# Shaping a minibinder against a DUF2155 domain-containing protein

The starting design is a 63-residue minibinder that lays two helices across the strands and nearby loops of its target, a DUF2155 domain-containing protein. Every structure and binding effect described here is computed, not measured.

Target sequence: MRRHFAAILFFLIPAFSAAQQARENGAAELRWLDRTTGALQNIIVAQEAPVKQGPLEIHVHSCRSPLGEVSPDAFALVQITDWQRDETIFEGWMVASSPALNALEHPRYDVWVLRCKTL

Starting design: PPSKLEEKFDKAYEGFLEKLEEEGIDVNPIPGFTLKLMFILYAKNPDISPKEAAEKYKELAAQ

Backbone model:
Amino acid sequence: MRRHFAAILFFLIPAFSAAQQARENGAAELRWLDRTTGALQNIIVAQEAPVKQGPLEIHVHSCRSPLGEVSPDAFALVQITDWQRDETIFEGWMVASSPALNALEHPRYDVWVLRCKTL
Amino acid sequence: PPSKLEEKFDKAYEGFLEKLEEEGIDVNPIPGFTLKLMFILYAKNPDISPKEAAEKYKELAAQ
């Protein structure tokens, strides 16, 4: 016989609790490309410490990596603002293994995550 | 503690998984990071359903 009260307990366990198989890191290493000049730079953005790169302000809210891998993938929650216009132009998860999945759509700059960093 | 943006996206992911199950997709055999990739595709294209996003991801991954 099934007890109906057991189903409520499963509903309270969020899917992100299973993310115990992923490490929360203190920073992300990103790559920034100016397509007009060809300038290519790696930048490290500490969690909750936005940096300015050209006209962009890049804010990393979280960087998560799978546990138990030598070169783990990286999931970075990134918010990008045009800081002169105070306009958010991107917010979402970037994935190092699949950078085109959720790419910044900007006429001049590309930004994507390379790896999570521990500071 | 998680930022408000992180909480927003974590809750949206939970809702995505619930909708996948409501649409008849069993999420249990799907690897957690694959589900996350499907969600990322859904979140950037909210005019499609969670099931359509999962199917589109599988097509892209199969090449």
């Amino acid at each position: 016989m099934r007890r109906h009260f057991a189903a409520i307990l499963f509903f309270l366990i969020p899917a992100f609790s299973a993310a115990q198989q992923a490490r929360e890191n203190g920073a992300a290493e990103l790559r920034w490309l100016d397509r007009t000049t060809g300038a290519l730079q790696n930048i490290i953005v500490a969690q909750e410490a936005p940096v300015k790169q050209g006209p962009l302000e890049i804010h990393v809210h979280s960087c998560r990596s799978p546990l138990g891998e030598v070169s783990p993938d990286a999931f970075a929650l990134v918010q990008i603002t045009d800081w002169q216009r105070d306009e958010t132009i991107f917010e979402g998860w970037m994935v190092a293994s699949s950078p085109a999945l959720n790419a910044l759509e900007h006429p001049r700059y590309d930004v994507w995550v390379l790896r999570c960093k521990t500071l | 503690p998680p930022s408000k943006l992180e909480e927003k996206f974590d809750k949206a992911y939970e809702g995505f998984l619930e909708k996948l199950e409501e649409e008849g997709i069993d999420v249990n055999p799907i690897p957690g990071f694959t589900l996350k990739l499907m969600f990322i595709l859904y979140a950037k294209n909210p005019d499609i359903s969670p099931k359509e996003a999962a199917e589109k991801y599988k097509e892209l991954a199969a090449q």

Residues belong to the binder unless marked as the target's. On helix 1, L5 and F9 meet at target L77, while E6 and D10 form salt bridges with target R64, and K8 with target E91. On helix 2, F33, K36, L37 and I40 surround target F75, and L41 rests against target L101.

Each round alters the working design, meaning the best one so far.

## Round 1

Q: Gain, loss or no change from L37->T and I40->V?

A: A predicted loss. On helix 2, L37 covers target F75, V95 and L101, whereas threonine reaches only the first. V40 picks up target V95 but gives up target F75 and W93, and K36 also leaves that tryptophan. The shorter side chains probably cover this hydrophobic patch less fully.

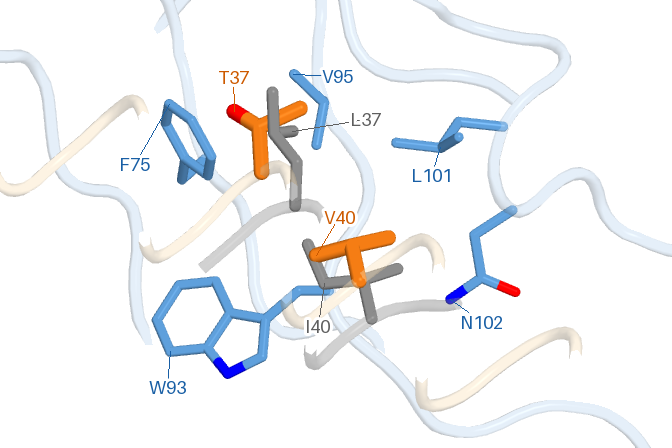
L37->T and I40->V near target F75, W93 and L101, with old side chains gray, new ones orange and target residues blue. Here and below, any dashes link polar atoms that lie close in one sampled model; the text follows the consensus of the predictions, so the two can differ.

## Round 2

Q: What's the binding verdict on F9->L and K36->D?

A: Unfavorable: far weaker predicted binding. F9 lies against target L77, G92 and W93, and K36 against target F75 and W93, but the variant cannot be placed reliably. Losing the ring may matter, as may setting a short acid beside aromatic groups.

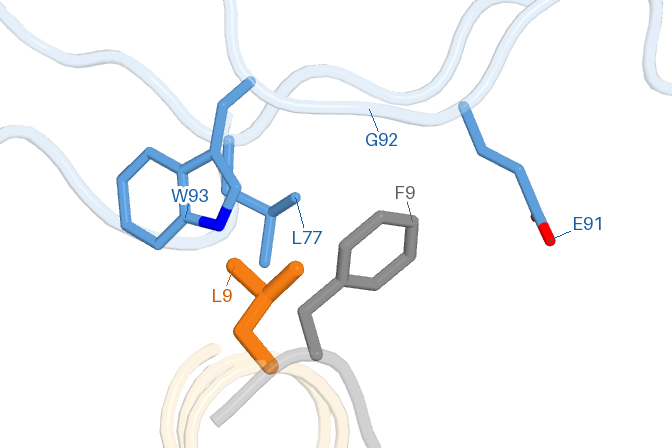
F9->L laid onto the earlier pose, near target L77, G92 and W93.

## Round 3

Q: Do F9->I and L37->I undermine what the working design does well?

A: Yes, severely, in the prediction. The contacts of F9 with target W93 and of L37 with target F75 give way to an uncertain arrangement. Both positions stay hydrophobic, which suggests that shape counts too: isoleucine branches close to the backbone and has no flat face.

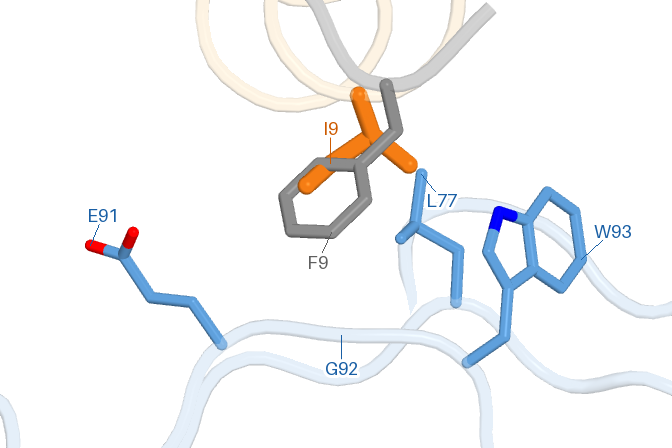
F9->I beside target L77, G92 and W93.

## Round 4

Q: Do E14->D and L37->K bring a gain, a loss or no change?

A: A predicted gain, and both carry forward. K37 lets go of target V95 but keeps leucine's contacts with target F75 and L101 and adds a salt bridge to target D73. Lysine plausibly suits this spot because its hydrocarbon stem can cover the patch while its charged tip reaches the loop. On helix 1, D14 only grazes target I13, where E14 has no lasting partner.

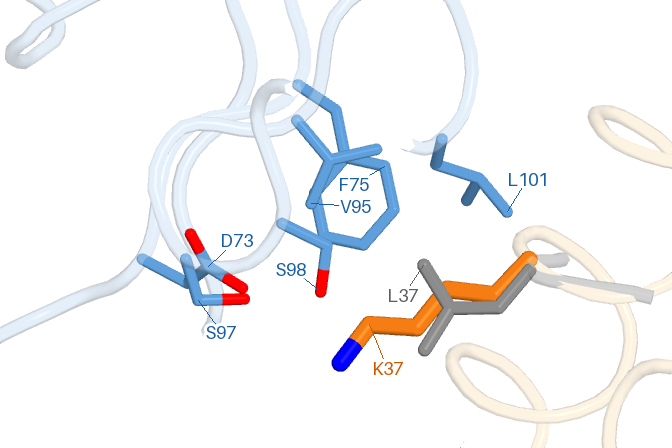
L37->K among target D73, F75, V95 and L101.

## Round 5

Q: What's the verdict on S3->D and F39->V?

A: Unfavorable: much weaker computed binding. S3, in the loop before helix 1, hydrogen-bonds to target H61, while F39 on helix 2 just brushes target W93. No dependable complex emerges afterward. The cause could be a lost hydrogen bond or disturbed packing within the binder.

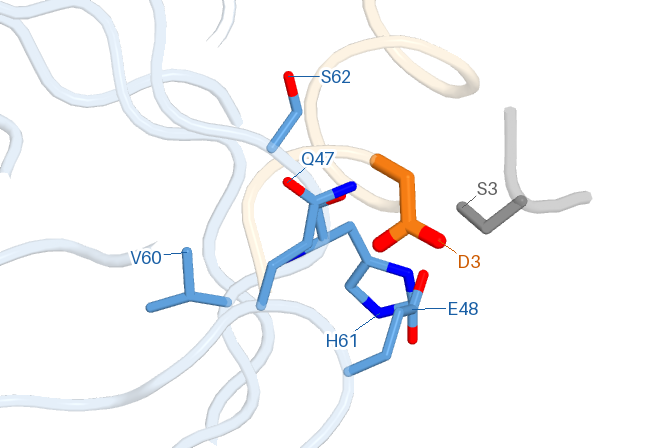
S3->D laid onto the earlier pose, near target E48, H61 and S62.

## Round 6

Q: Do E6->S and F33->A undermine the working design?

A: Yes, predicted binding falls sharply. E6 hydrogen-bonds to target S62 and pairs with target R64, and F33 covers target A22, P66 and F75. The variant has no settled position, perhaps because removing a charge and a ring loosens both helices at once.

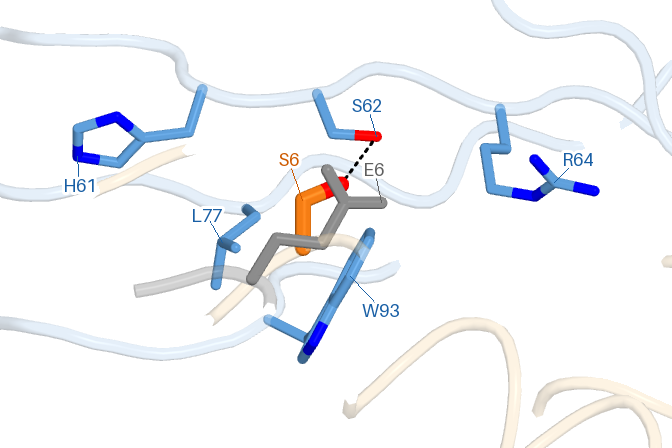
E6->S beside target S62, R64 and L77.

## Round 7

Q: Gain, loss or no change from K8->Q and L41->F?

A: A large predicted loss, with no trustworthy placement. Neutral glutamine cannot reproduce the salt bridge from K8 to target E91, and phenylalanine may be too bulky where L41 meets target L101. The two effects are not separated.

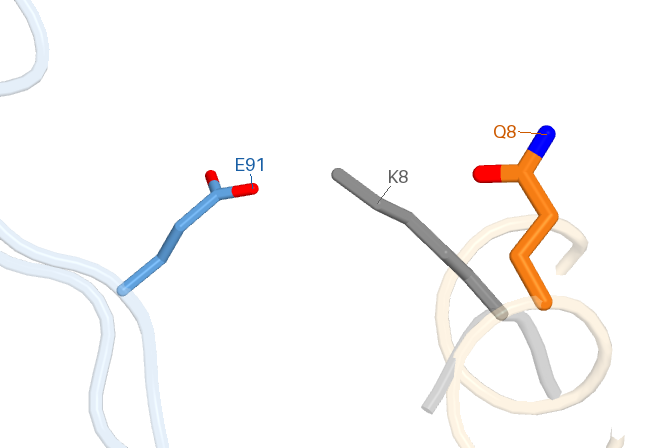
K8->Q laid onto the earlier pose, beside target E91.

## Round 8

Q: What's the binding verdict on S3->T and E6->T?

A: Unfavorable: far weaker modelled binding. S3 and E6 hydrogen-bond to neighboring strand residues, target H61 and S62, and where the threonines would sit is unclear. Threonine has a hydroxyl, but it may crowd position 3, and at position 6 it offers no charge to target R64.

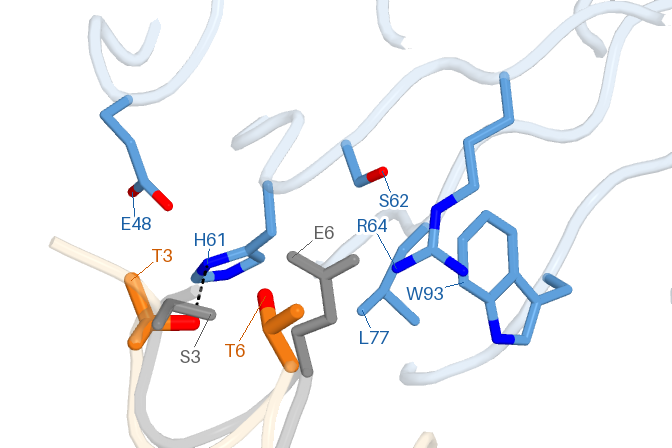
S3->T and E6->T near target H61, S62 and R64.

## Round 9

Q: Do L5->R and D14->M undercut the working design?

A: Yes, heavily, and the prediction finds no convincing fit. L5 nestles among target H61, L77, Q79 and E91, while D14 merely skims target I13. A long, charged arginine in leucine's place is the likelier culprit, though it is not tested alone.

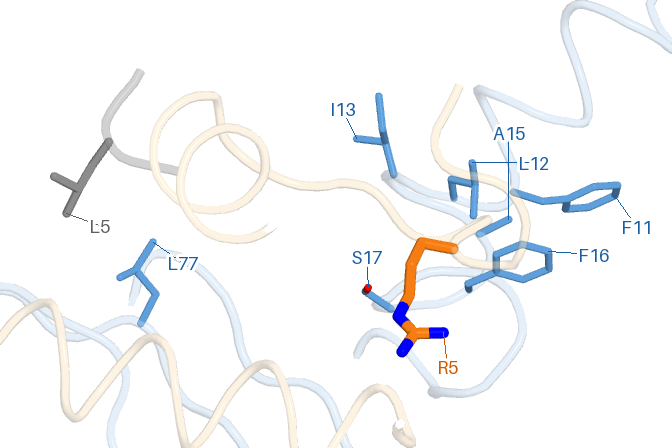
L5->R laid onto the earlier pose, with target I13, F16 and L77.

## Round 10

Q: Is it gain, loss or no change for F9->R and K44->I?

A: A large computed loss, leaving the new contacts unknown. Arginine brings charge to where F9 meets target L77 and W93, and isoleucine cannot form the salt bridge that K44, on helix 2, now makes with target E105. Either could contribute.

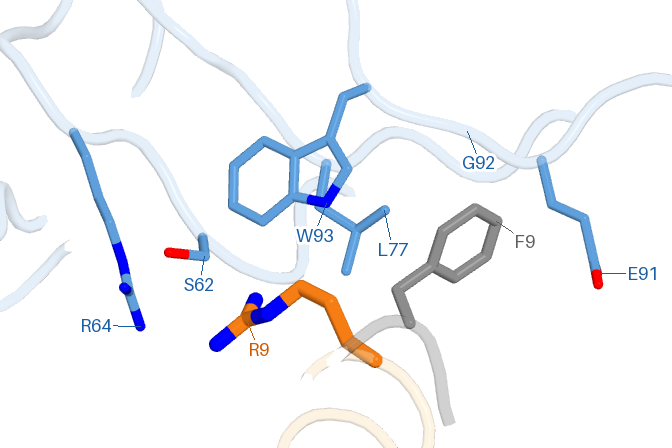
F9->R laid onto the earlier pose, near target R64, L77 and W93.

## Round 11

Q: What's the verdict on P2->K and D14->E?

A: Favorable: stronger predicted binding, so both are kept. In the opening loop, P2 has no regular partner, and K2 sits near the like charge of target R64. Position 14 returns to glutamate and drops its faint touch on target I13. These contacts do not explain the gain.

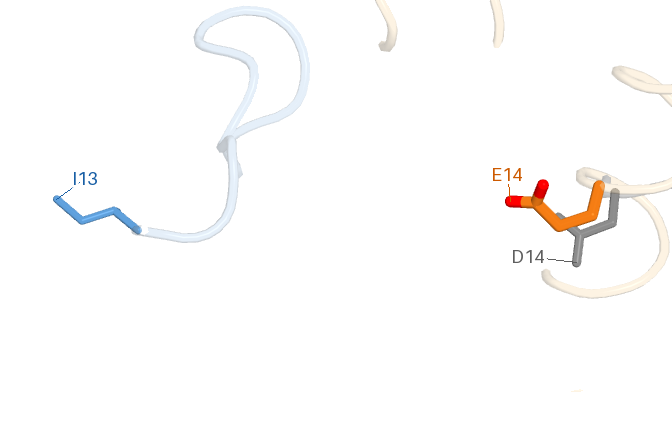
D14->E beside target I13.

## Round 12

Q: Do K36->F and K44->A undermine what the working design does well?

A: No, they are predicted to build on it, and both carry forward. K36 lies on target F75 with its charge close to target R64, whereas F36 contacts both target F75 and W93. Trading repulsion for aromatic packing is a plausible benefit. A44 may help too, settling against target N102 where K44 by now makes only glancing contacts.

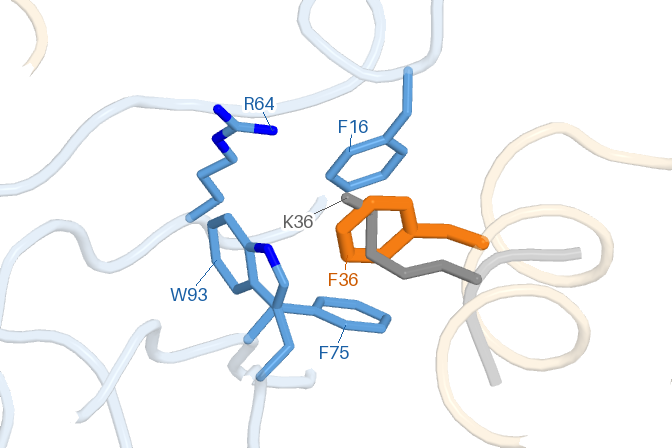
K36->F among target R64, F75 and W93.

## Round 13

Q: Gain, loss or no change from K8->A and Y13->K?

A: No real change in predicted binding, and neither is adopted. Alanine gives up the salt bridge to target E91, while position 13 on helix 1 has no consistent contact either way. The bridge therefore looks dispensable, which shifts suspicion in round 7 toward L41->F.

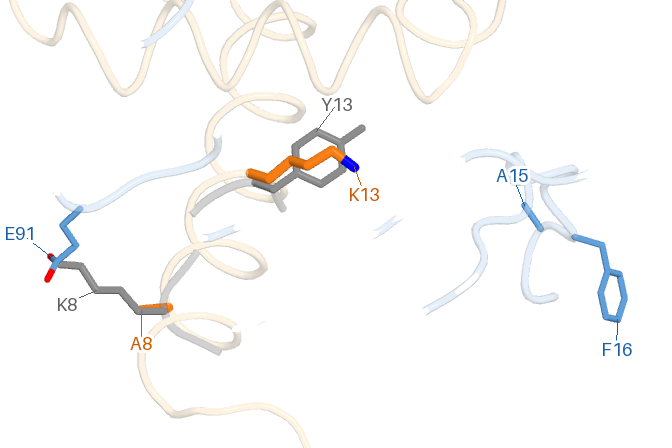
K8->A and Y13->K with target A15, F16 and E91.

## Round 14

Q: What's the binding verdict on F9->P and K37->T?

A: Unfavorable: far weaker predicted binding, with no reliable arrangement. Proline removes the ring lying on target L77 and W93 and probably distorts helix 1. Threonine lacks the charge and reach with which K37 engages target D73 and, by a hydrogen bond, target S97.

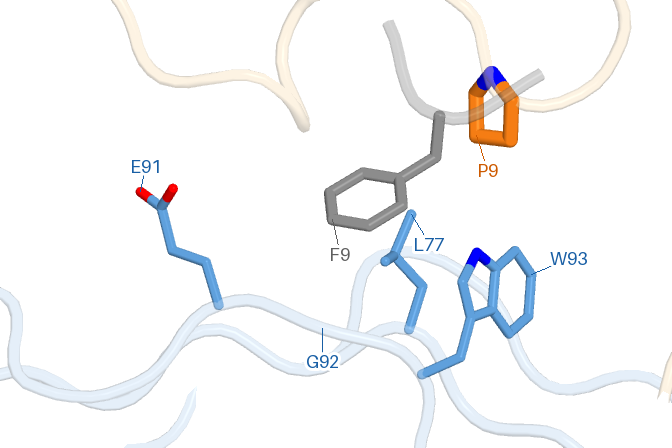
F9->P beside target L77, G92 and W93.

## Round 15

Q: Do E14->K and I40->F undercut the working design?

A: Yes, modelled binding drops steeply. E14 currently rests on target A15, and I40 fits among target F75, W93 and L101. The variant's position is uncertain. A rigid ring may overfill the isoleucine's space, although the charge reversal could also play a part.

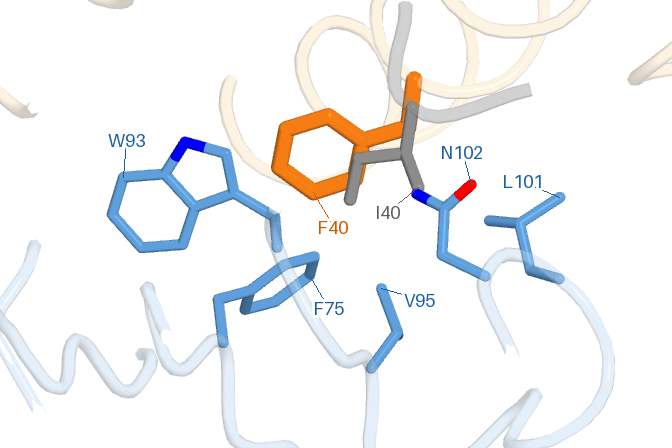
I40->F among target F75, W93 and L101.

## Round 16

Q: Do S3->H and L41->A bring a gain, a loss or no change?

A: A predicted loss. H3 still touches target H61 but lacks serine's hydrogen bond, and A41 meets target L101 with a smaller side chain. Either might account for the decline. Elsewhere, K37 gains contact with target V95 and F9 loses target E91.

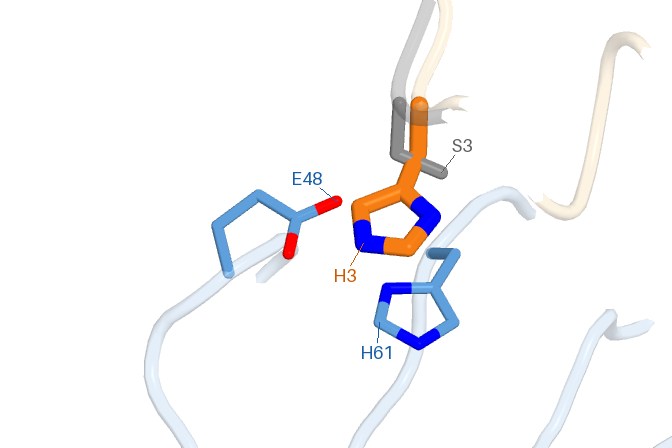
S3->H near target E48 and H61.

## Round 17

Q: What's the verdict on Y13->E and E18->D?

A: Indifferent: computed binding is about the same, and the working design stands. Neither helix 1 position holds the target before or after, which probably explains the tolerance. K37 loses its hydrogen bond to target S97 at no evident cost.

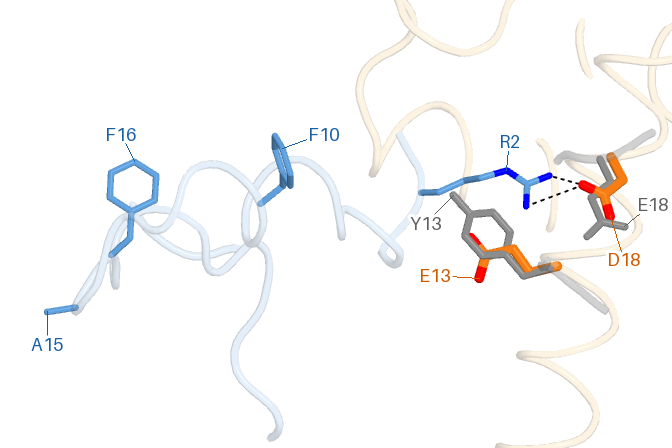
Y13->E and E18->D with target R2, F10, A15 and F16.

## Round 18

Q: Do E18->R and I40->L undermine the working design?

A: Yes, predicted binding weakens. Position 18 still has no steady partner, while L40 keeps target W93 and L101 but loses target F75. K8 and F9 also part from target E91, and K37 from target L101. Since leucine matches isoleucine in size, branching may be what matters here.

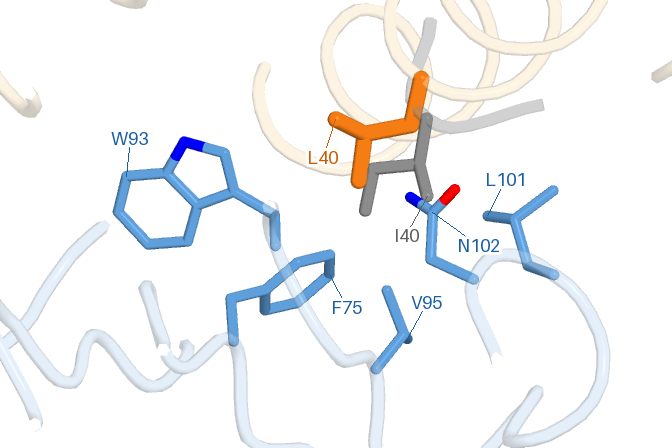
I40->L among target F75, W93 and L101.

## Round 19

Q: Gain, loss or no change from E14->K and F36->A?

A: A predicted loss. The binder shifts, with A36 touching target F16 in place of target F75 and W93. K14 leaves target A15 and only grazes target L9 and I13, while F33 trades target Q21 for target A15. This fits an anchoring role for the ring of F36, though the two changes are not separated.

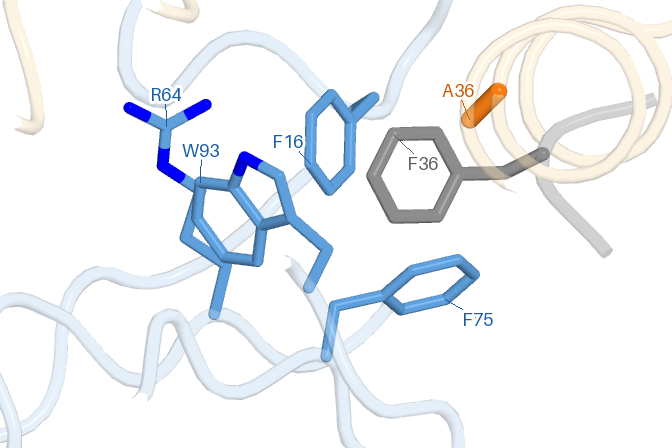
F36->A near target F16, F75 and W93.

## What this target wants

The best design comes from round 12. It carries P2->K, K36->F, L37->K and K44->A, and its predicted binding is far better than the start's, with a confidently modelled interface.

Final design: PKSKLEEKFDKAYEGFLEKLEEEGIDVNPIPGFTLFKMFILYAANPDISPKEAAEKYKELAAQ

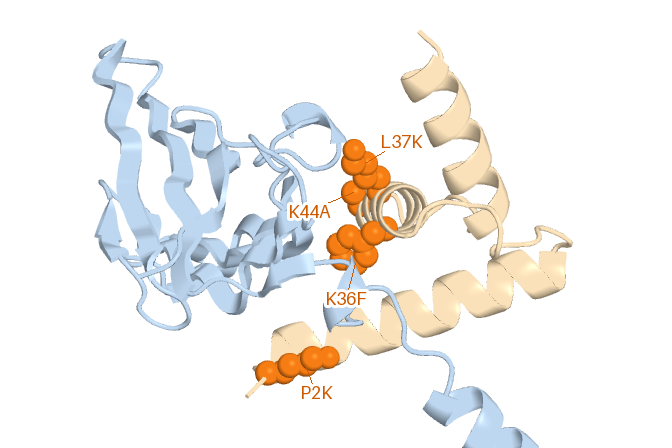
The final complex, with the target pale blue, the binder pale orange and side chains that differ from the start as orange spheres.

Because the changes come in pairs, preferences at single positions are inferences. The predictions favor a closely fitted hydrophobic center over target F75, L77, W93 and L101: phenylalanine at binder positions 9, 33 and 36, leucine at 5 and 41, and isoleucine at 40.

Around that center, they favor serine at 3 for target H61, acids at 6 and 10 for target R64, and lysine at 37 to span the patch and reach target D73. Alanine serves at 44, and positions 8, 13 and 18 tolerate at least some substitutions.

The predictions argue against replacing the ring at 9, reshaping 40 or 41, shrinking 33 or 36, putting charge at 5, and giving up the polar contacts at 3 and 6.